Designing a minibinder for an aspartyl/asparaginyl/proline hydroxylase domain

How do you hold on to a protein surface made of strands and loops, where backbone groups and charged side chains lie beside prolines and a tryptophan? Polar groups that give up water need new partners, and nonpolar ones need a close fit. That is the problem posed by our target, an aspartyl/asparaginyl/proline hydroxylase domain-containing protein. Every structure and outcome here is a computational prediction, and none comes from an assay.

Here is the target: MTDKIKLISSGINVQPLYWALMNNPQLWNQHTMRTESPDSPHFGLDDIWIRYGKSDAAMHGEAHDSEWYEASDVLDLKPFLRDLMHAVGGDVMGGVLITRIPPGKTCKPHQDLRWHALEYQKYGLQIASAPGQAFCFEDVQFETKPGDLFWFENQSMHWVPNPTNYERITMIACIK

And here is the starting binder, 63 residues long: IRIVRFTSEEMLENIAKQALFALKTDIDAAIFFYKFFVKVAEEKGLDTLEEIKRLEKELKKKL

The two are predicted to dock like this:
């Protein structure tokens, strides 16, 4: 166990969620604020908003309550997210996103330093990945596989390159 | 989970490798990695002149 990463669970059956994503391609990029700016670490990536602030407040980086988006019902994520809250001993769910890093793309180096990142812990569920994909910090990197649930220290500098010919899909959940 | 740890010099080598790979597939990422390499090298007080010159040369070819 490192101070940057903690494996919470492994072997979660993510195949139904992966099939649900494949069957609902219209869910990707319904909101592009995180991915549209060349200055964003997420530029060129895809995402789905599950819980997030209202689009206007999120664009300005303001403090806000997260709300549920259509994709949470389409993908039937609320039962899983309730179980996740229980498993980590959480009280409040914040933002929840599904992110996709296409082959050859990178989530660029950044630190999560805004108000939300200071209050919430960040967890990742690996939905799709392949050997050679890594989640990187300055002094350590780790490879996750589908079905891994992990905590990561998002206030530290991190980046996620995808040098493989396969997509990387991760659900990120903020819980306090 | 497979975990790999780096010394400070290995960290800079890794960042440089990722920058060079990104030049092939993701020029925006390559630019981010270059700026990040320079920042980290300064913070760690490491001699990186050759690596910086190499990265700048490769970036100019793509821009």
């Amino acid at each position: 166990m490192t101070d940057k990463i903690k494996l919470i669970s492994s072997g979660i059956n993510v195949q139904p969620l992966y099939w649900a994503l494949m069957n609902n391609p219209q869910l990707w990029n319904q909101h592009t604020m995180r991915t549209e700016s060349p200055d964003s670490p997420h530029f060129g990536l895809d995402d789905i908003w599950i819980r997030y602030g209202k689009s206007d407040a999120a664009m300005h980086g303001e403090a806000h309550d997260s709300e549920w988006y259509e994709a949470s019902d389409v993908l039937d994520l609320k039962p899983f997210l309730r179980d996740l809250m229980h498993a980590v001993g959480g009280d409040v769910m914040g933002g929840v996103l599904i992110t996709r890093i296409p082959p050859g793309k990178t989530c660029k180096p950044h630190q999560d330093l805004r108000w939300h990142a200071l209050e919430y812990q960040k967890y990742g569920l690996q939905i799709a990945s392949a050997p050679g994909q890594a989640f990187c910090f300055e002094d350590v990197q780790f490879e996750t596989k589908p079905g891994d649930l992990f905590w990561f220290e998002n206030q530290s500098m991190h980046w996620v390159p995808n040098p493989t010919n396969y997509e990387r899909i991760t659900m990120i959940a903020c819980i306090k | 989970i497979r975990i790999v740890r780096f010394t400070s010099e290995e960290m800079l080598e890794n960042i440089a490798k990722q920058a060079l790979f990104a030049l092939k597939t993701d020029i925006d990422a390559a630019i981010f990695f270059y700026k990040f390499f320079v920042k980290v090298a300064e913070e760690k007080g490491l001699d990186t002149l050759e690596e910086i010159k190499r990265l700048e040369k490769e970036l100019k070819k793509k821009l």

The binder's opening strand pairs with the target's backbone from Asp139 to Glu143. Its first helix runs past target Trp159 and Pro163, and its second lies against target Lys108, Pro109 and Trp159. All mutations are in the binder, and each candidate is built on the running best, initially this starting design.

We begin with Phe33Tyr. Computationally, the binder carrying it compares very unfavorably with the running best, and no reliable complex emerges. Phe33 sits in the second helix, against target Thr106, Pro109 and Trp159. Tyrosine adds only a hydroxyl, so we can infer that this spot lacks either room or a partner for it.

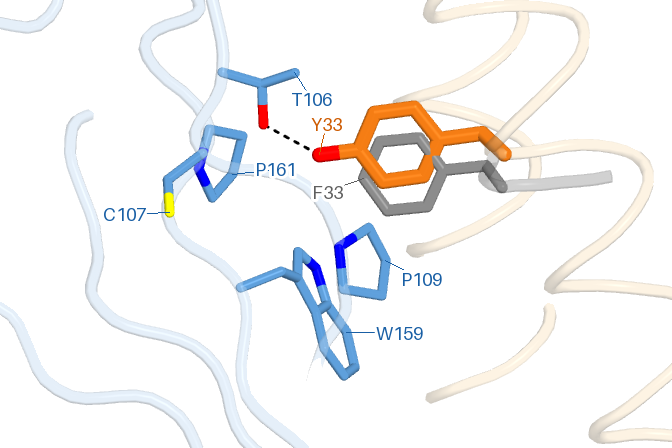
Phe33Tyr near target Thr106, Pro109 and Trp159, with the old side chain gray, the new one orange and target residues blue. The close-ups each come from a single predicted structure, whose polar contacts are dashed; the description keeps to bonds found in a majority of the models.

Gln18Tyr + Thr25Pro + Asp26Glu renders the binder far less potent in prediction, with no dependable placement. The original residues hydrogen-bond to the target: Gln18 to Trp159, Thr25 to the Gly104 backbone and Asp26 to the Thr106 backbone. Proline has no hydroxyl and the other replacements are larger, so any of these bonds could suffer.

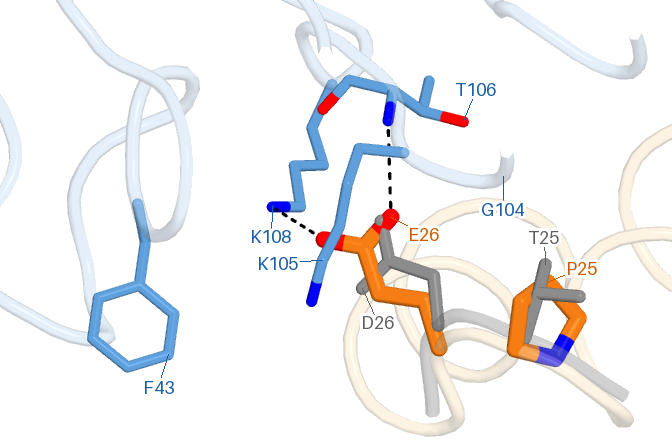
Thr25Pro and Asp26Glu beside target Gly104, Lys105, Thr106 and Lys108.

With Phe21Ile + Ala29Asp, the modelled binder grips the target much worse, and its position becomes uncertain. Binder Phe21 rests on target Pro163, while binder Ala29 tucks against target Thr106 and Lys108. A carboxylate may be hard to fit where a methyl group sat, even near a lysine, though neither mutation is isolated.

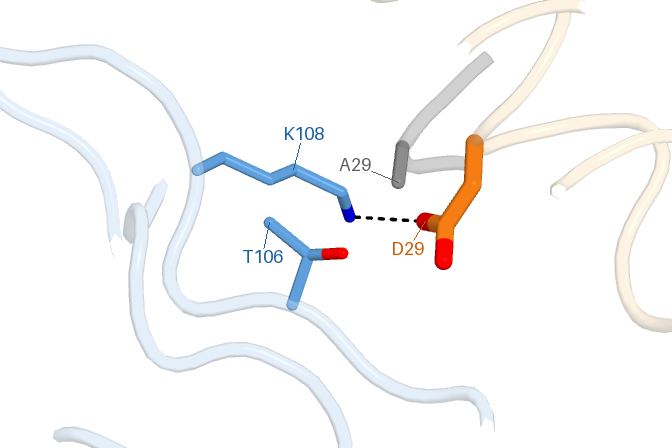
Ala29Asp beside target Thr106 and Lys108.

Owing to Ala29Ser + Phe32Val + Phe33Trp, the predicted complex weakens greatly and has no trustworthy geometry. These second-helix positions together cover target Thr106, Lys108, Pro109 and Trp159. One becomes polar, one shrinks and one grows, which plausibly spoils their shared fit.

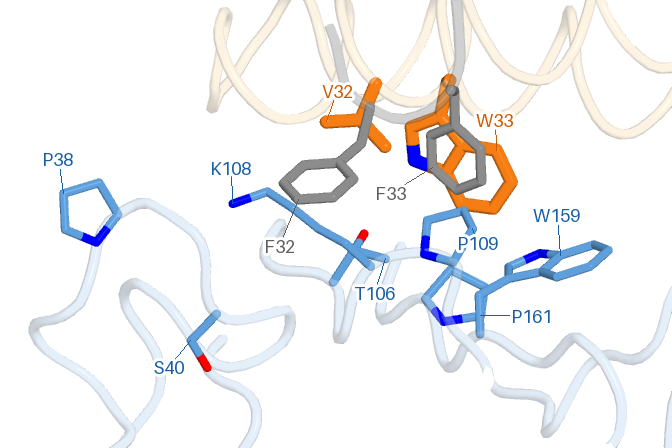
Phe32Val and Phe33Trp near target Thr106, Lys108, Pro109 and Trp159.

The candidate carrying Ile3Val + Asp26Ser + Phe33Met is computed to bind far less favorably, again without a credible arrangement. Binder Ile3 only grazes the target strand around Phe142. The other mutations remove a carboxylate from the loop and a flat ring from beside target Trp159, making them likelier suspects. We keep the starting design.

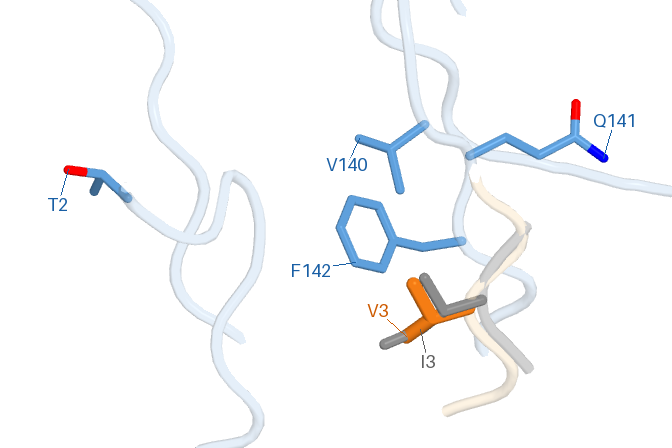
Ile3Val alongside target Val140, Gln141 and Phe142.

Phe21Ser leaves the predicted potency about where it was. This first-helix ring lay against target Pro163, which the serine only brushes, so that contact appears dispensable. With no gain, Phe21 stays.

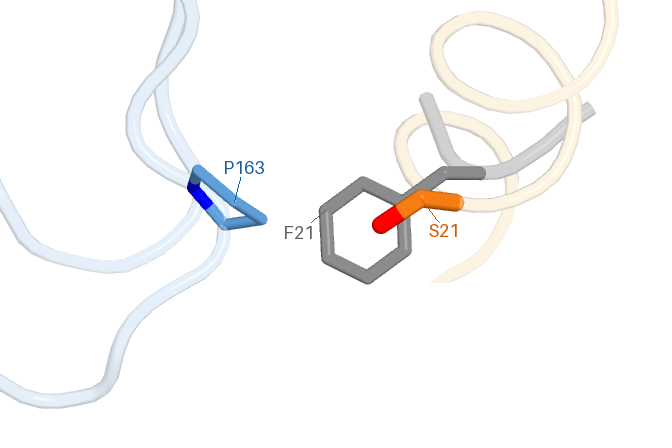
Phe21Ser next to target Pro163.

With Gln18Val, the binder is predicted to grip worse. Valine meets target Pro161 but cannot make glutamine's hydrogen bond to target Trp159. Binder Phe21 gains contacts, while binder Asp26 loses its bond to the target backbone and binder Asp28 leaves target Phe43. The polar link may help hold the helices in position.

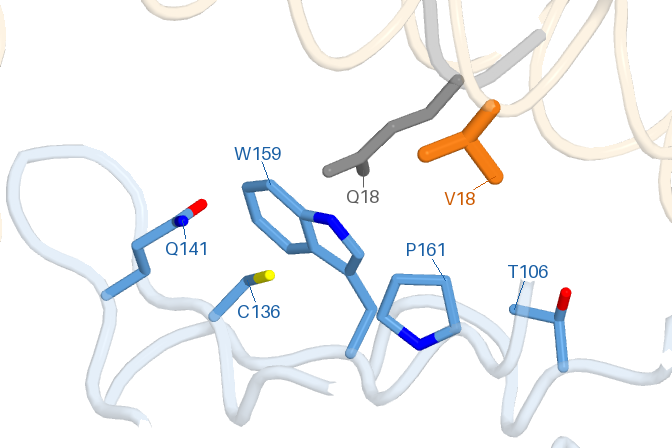
Gln18Val near target Trp159 and Pro161.

Owing to Phe32Trp, the modelled complex strengthens. The larger ring keeps its contacts with target Lys108 and Pro109 and also reaches Ser40 and Pro41 in another target loop. Covering both loops is the likely benefit, and this becomes the running best.

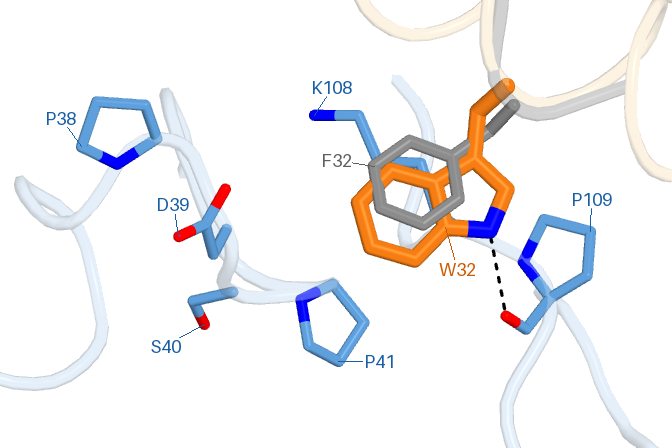
Phe32Trp among target Ser40, Pro41, Lys108 and Pro109.

Computationally, Arg2Glu + Lys39Met compares unfavorably with that design. Binder Arg2 shared a backbone hydrogen bond with target Glu143. The glutamate loses it, perhaps repelled by the like charge. In the second helix, Met39 only skims target Met157, as the lysine did, so the loosened strand seems the likelier cause.

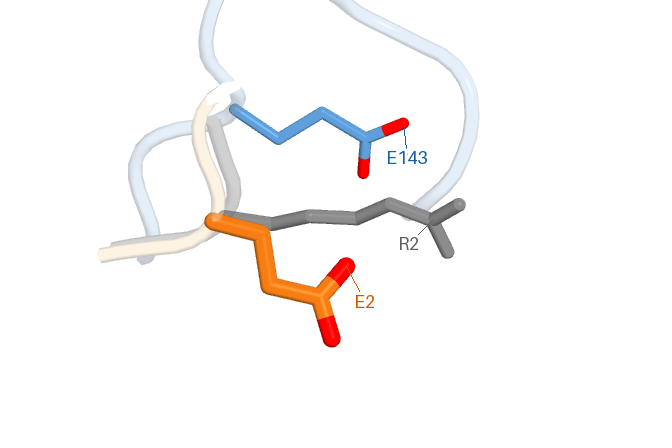
Arg2Glu opposite target Glu143.

Phe6His + Trp32Glu renders the binder neither more nor less potent in prediction. His6 preserves the backbone bond to target Asp139 and the contacts with target Val140 and Gln141. Glu32 retains only target Lys108, whose opposite charge might compensate for the lost ring. Neither mutation is carried forward.

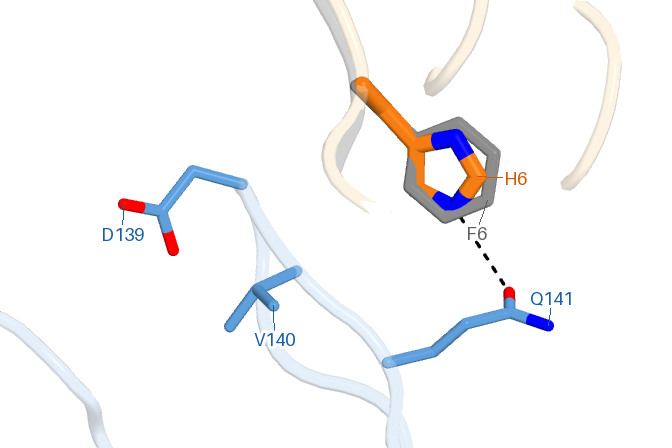
Phe6His against target Asp139, Val140 and Gln141.

With Ile3Leu + Ser8Pro, the binder is expected to grip better. In the strand, Leu3 settles against target Thr2, Val140 and Phe142, where isoleucine's contact was with target Ile5. Position 8 has no lasting target contact either way, although proline can suit the start of a helix. Either could contribute, and both enter the running best.

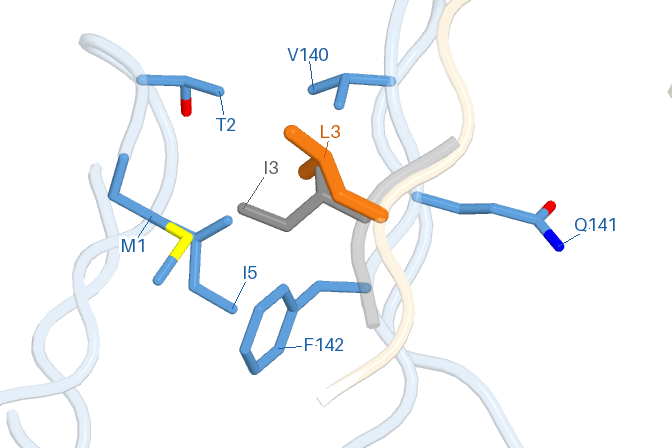
Ile3Leu among target Thr2, Ile5, Val140 and Phe142.

Owing to Val4Tyr, the predicted complex weakens sharply. Tyrosine keeps valine's backbone bond and contact with target Gln141, but the binder's neighboring Leu3 loses target Thr2 and Val140. The bulky ring may disturb how the strand sits, though these changes hardly explain so large a drop.

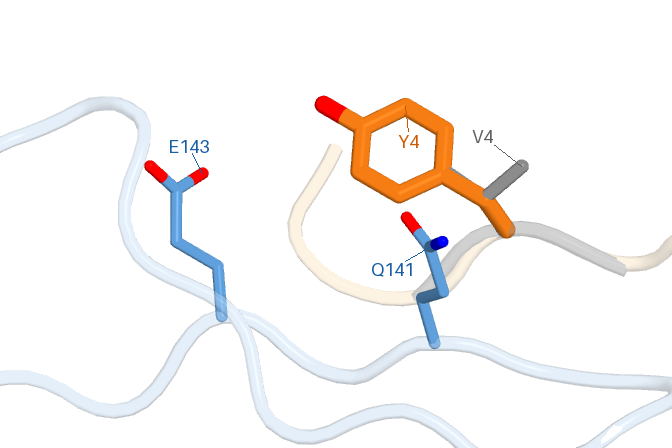
Val4Tyr beside target Gln141 and Glu143.

The binder carrying Ile1Pro + Arg2Tyr + Thr25Gln is computed to bind less favorably. Position 1 makes no persistent contact before or after. Tyr2 keeps the backbone bond to target Glu143 and removes a positive charge from beside target Lys145. Gln25, however, loses threonine's hydrogen bond to target Gly104, a plausible source of the decline.

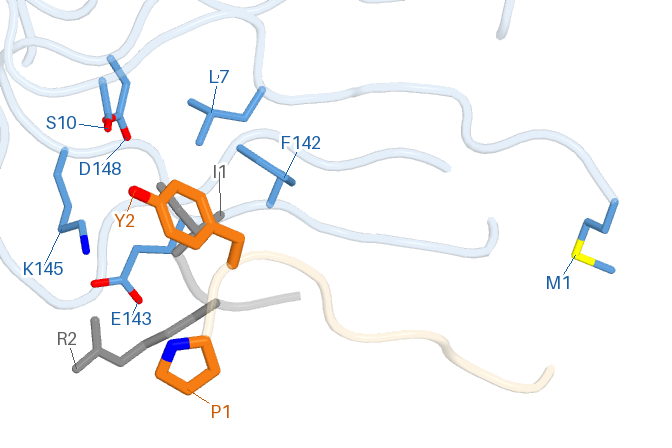
Ile1Pro and Arg2Tyr near target Leu7, Phe142, Glu143 and Lys145.

Gln18Asp + Phe21Val + Phe36Leu leaves the modelled potency about the same. Asp18 still hydrogen-bonds to target Trp159, while Val21 largely lets go of target Pro163. Leu36 keeps target Pro109, Met157 and Trp159 but gives up target Glu138, which binder Val40 now touches. The main interactions seem to survive, and the running best is unchanged.

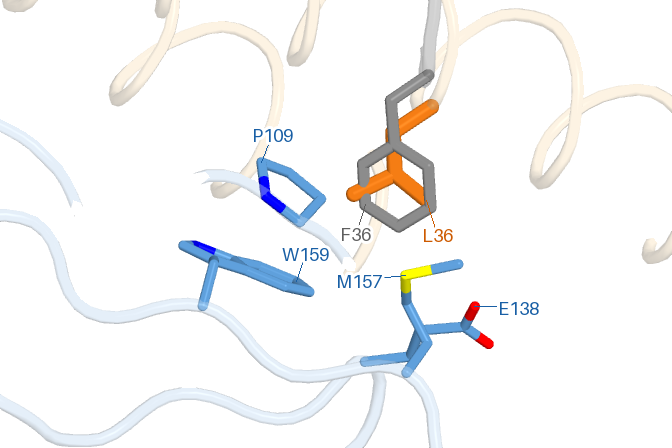
Phe36Leu among target Pro109, Glu138, Met157 and Trp159.

With Met11Lys + Gln18Ala + Phe21Met, the predicted grip is much worse. Lys11 still lies against target Glu138 and Asp139, and Met21 against target Pro163. But Ala18 cannot hydrogen-bond to target Trp159, and binder Ile15 loses that ring too. This echoes the valine at position 18, though the blame may be shared.

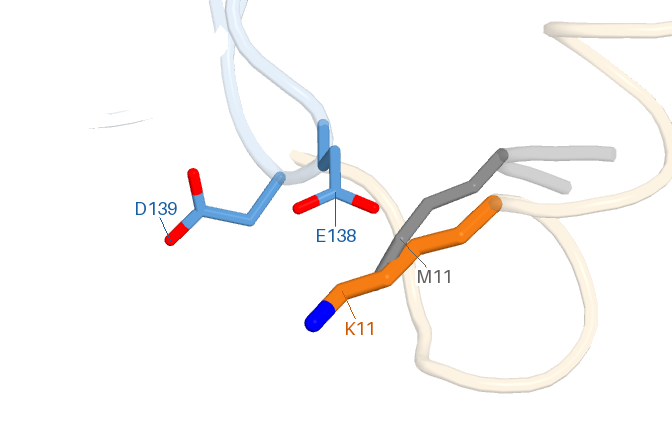
Met11Lys beside target Glu138 and Asp139.

Owing to Ala19Leu + Asp28Thr + Phe36Leu, the modelled complex strengthens. Leu19 has no sustained target contact, Thr28 takes aspartate's place against target Phe43, and Leu36 again covers target Pro109, Met157 and Trp159. Binder Asp26 gains a salt bridge to target Lys108. An uncharged residue may suit the target's Phe43 ring better, but no mutation earns the credit alone, and all three are kept.

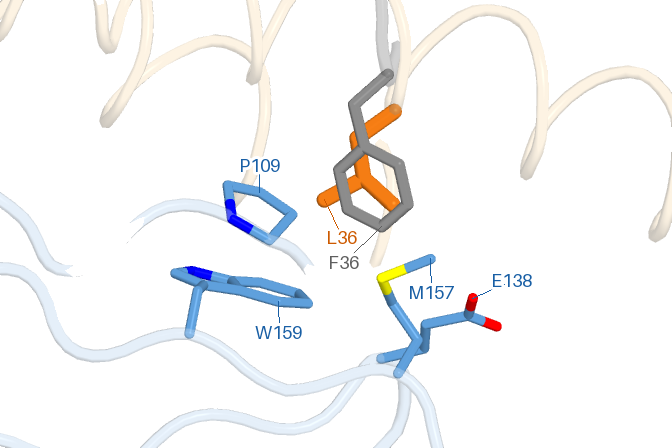
Phe36Leu facing target Pro109, Met157 and Trp159, with Glu138 nearby.

That candidate is the best overall. It carries Ile3Leu + Ser8Pro + Ala19Leu + Asp28Thr + Phe32Trp + Phe36Leu and is predicted to bind far better than the starting design, with a confidently modelled interface.

Here is its sequence: IRLVRFTPEEMLENIAKQLLFALKTDITAAIWFYKLFVKVAEEKGLDTLEEIKRLEKELKKKL

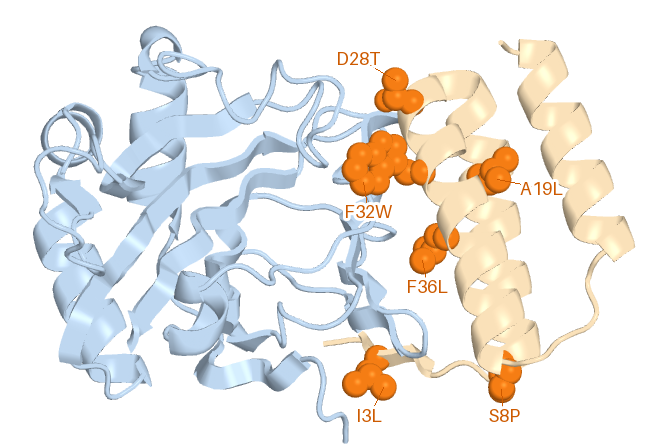
The final complex, with the target pale blue, the binder pale orange and side chains that differ from the start as orange spheres.

So what does this target want? The predictions favor a binder strand whose positions 2, 4 and 6 hydrogen-bond to the backbone of target Glu143, Gln141 and Asp139, with leucine at 3 and a compact valine at 4. They favor a nonpolar face over target Thr106, Pro109 and Trp159, built from the binder's Ala29, Phe33 and a leucine or phenylalanine at 36. At binder position 32, tryptophan improves on phenylalanine, although a design with glutamate there holds level.

Around that face, they favor polar links: a hydrogen-bonding side chain at 18 for target Trp159, and the binder's Thr25 and Asp26 for the target backbone at Gly104 and Thr106. Binder position 21 needs no ring. The clearest things to avoid are tyrosine at 33 or 4 and valine at 18. Aspartate at 29, glutamate at 2 and replacements at 25 or 26 also look unfavorable, though those predictions come only from combined mutations.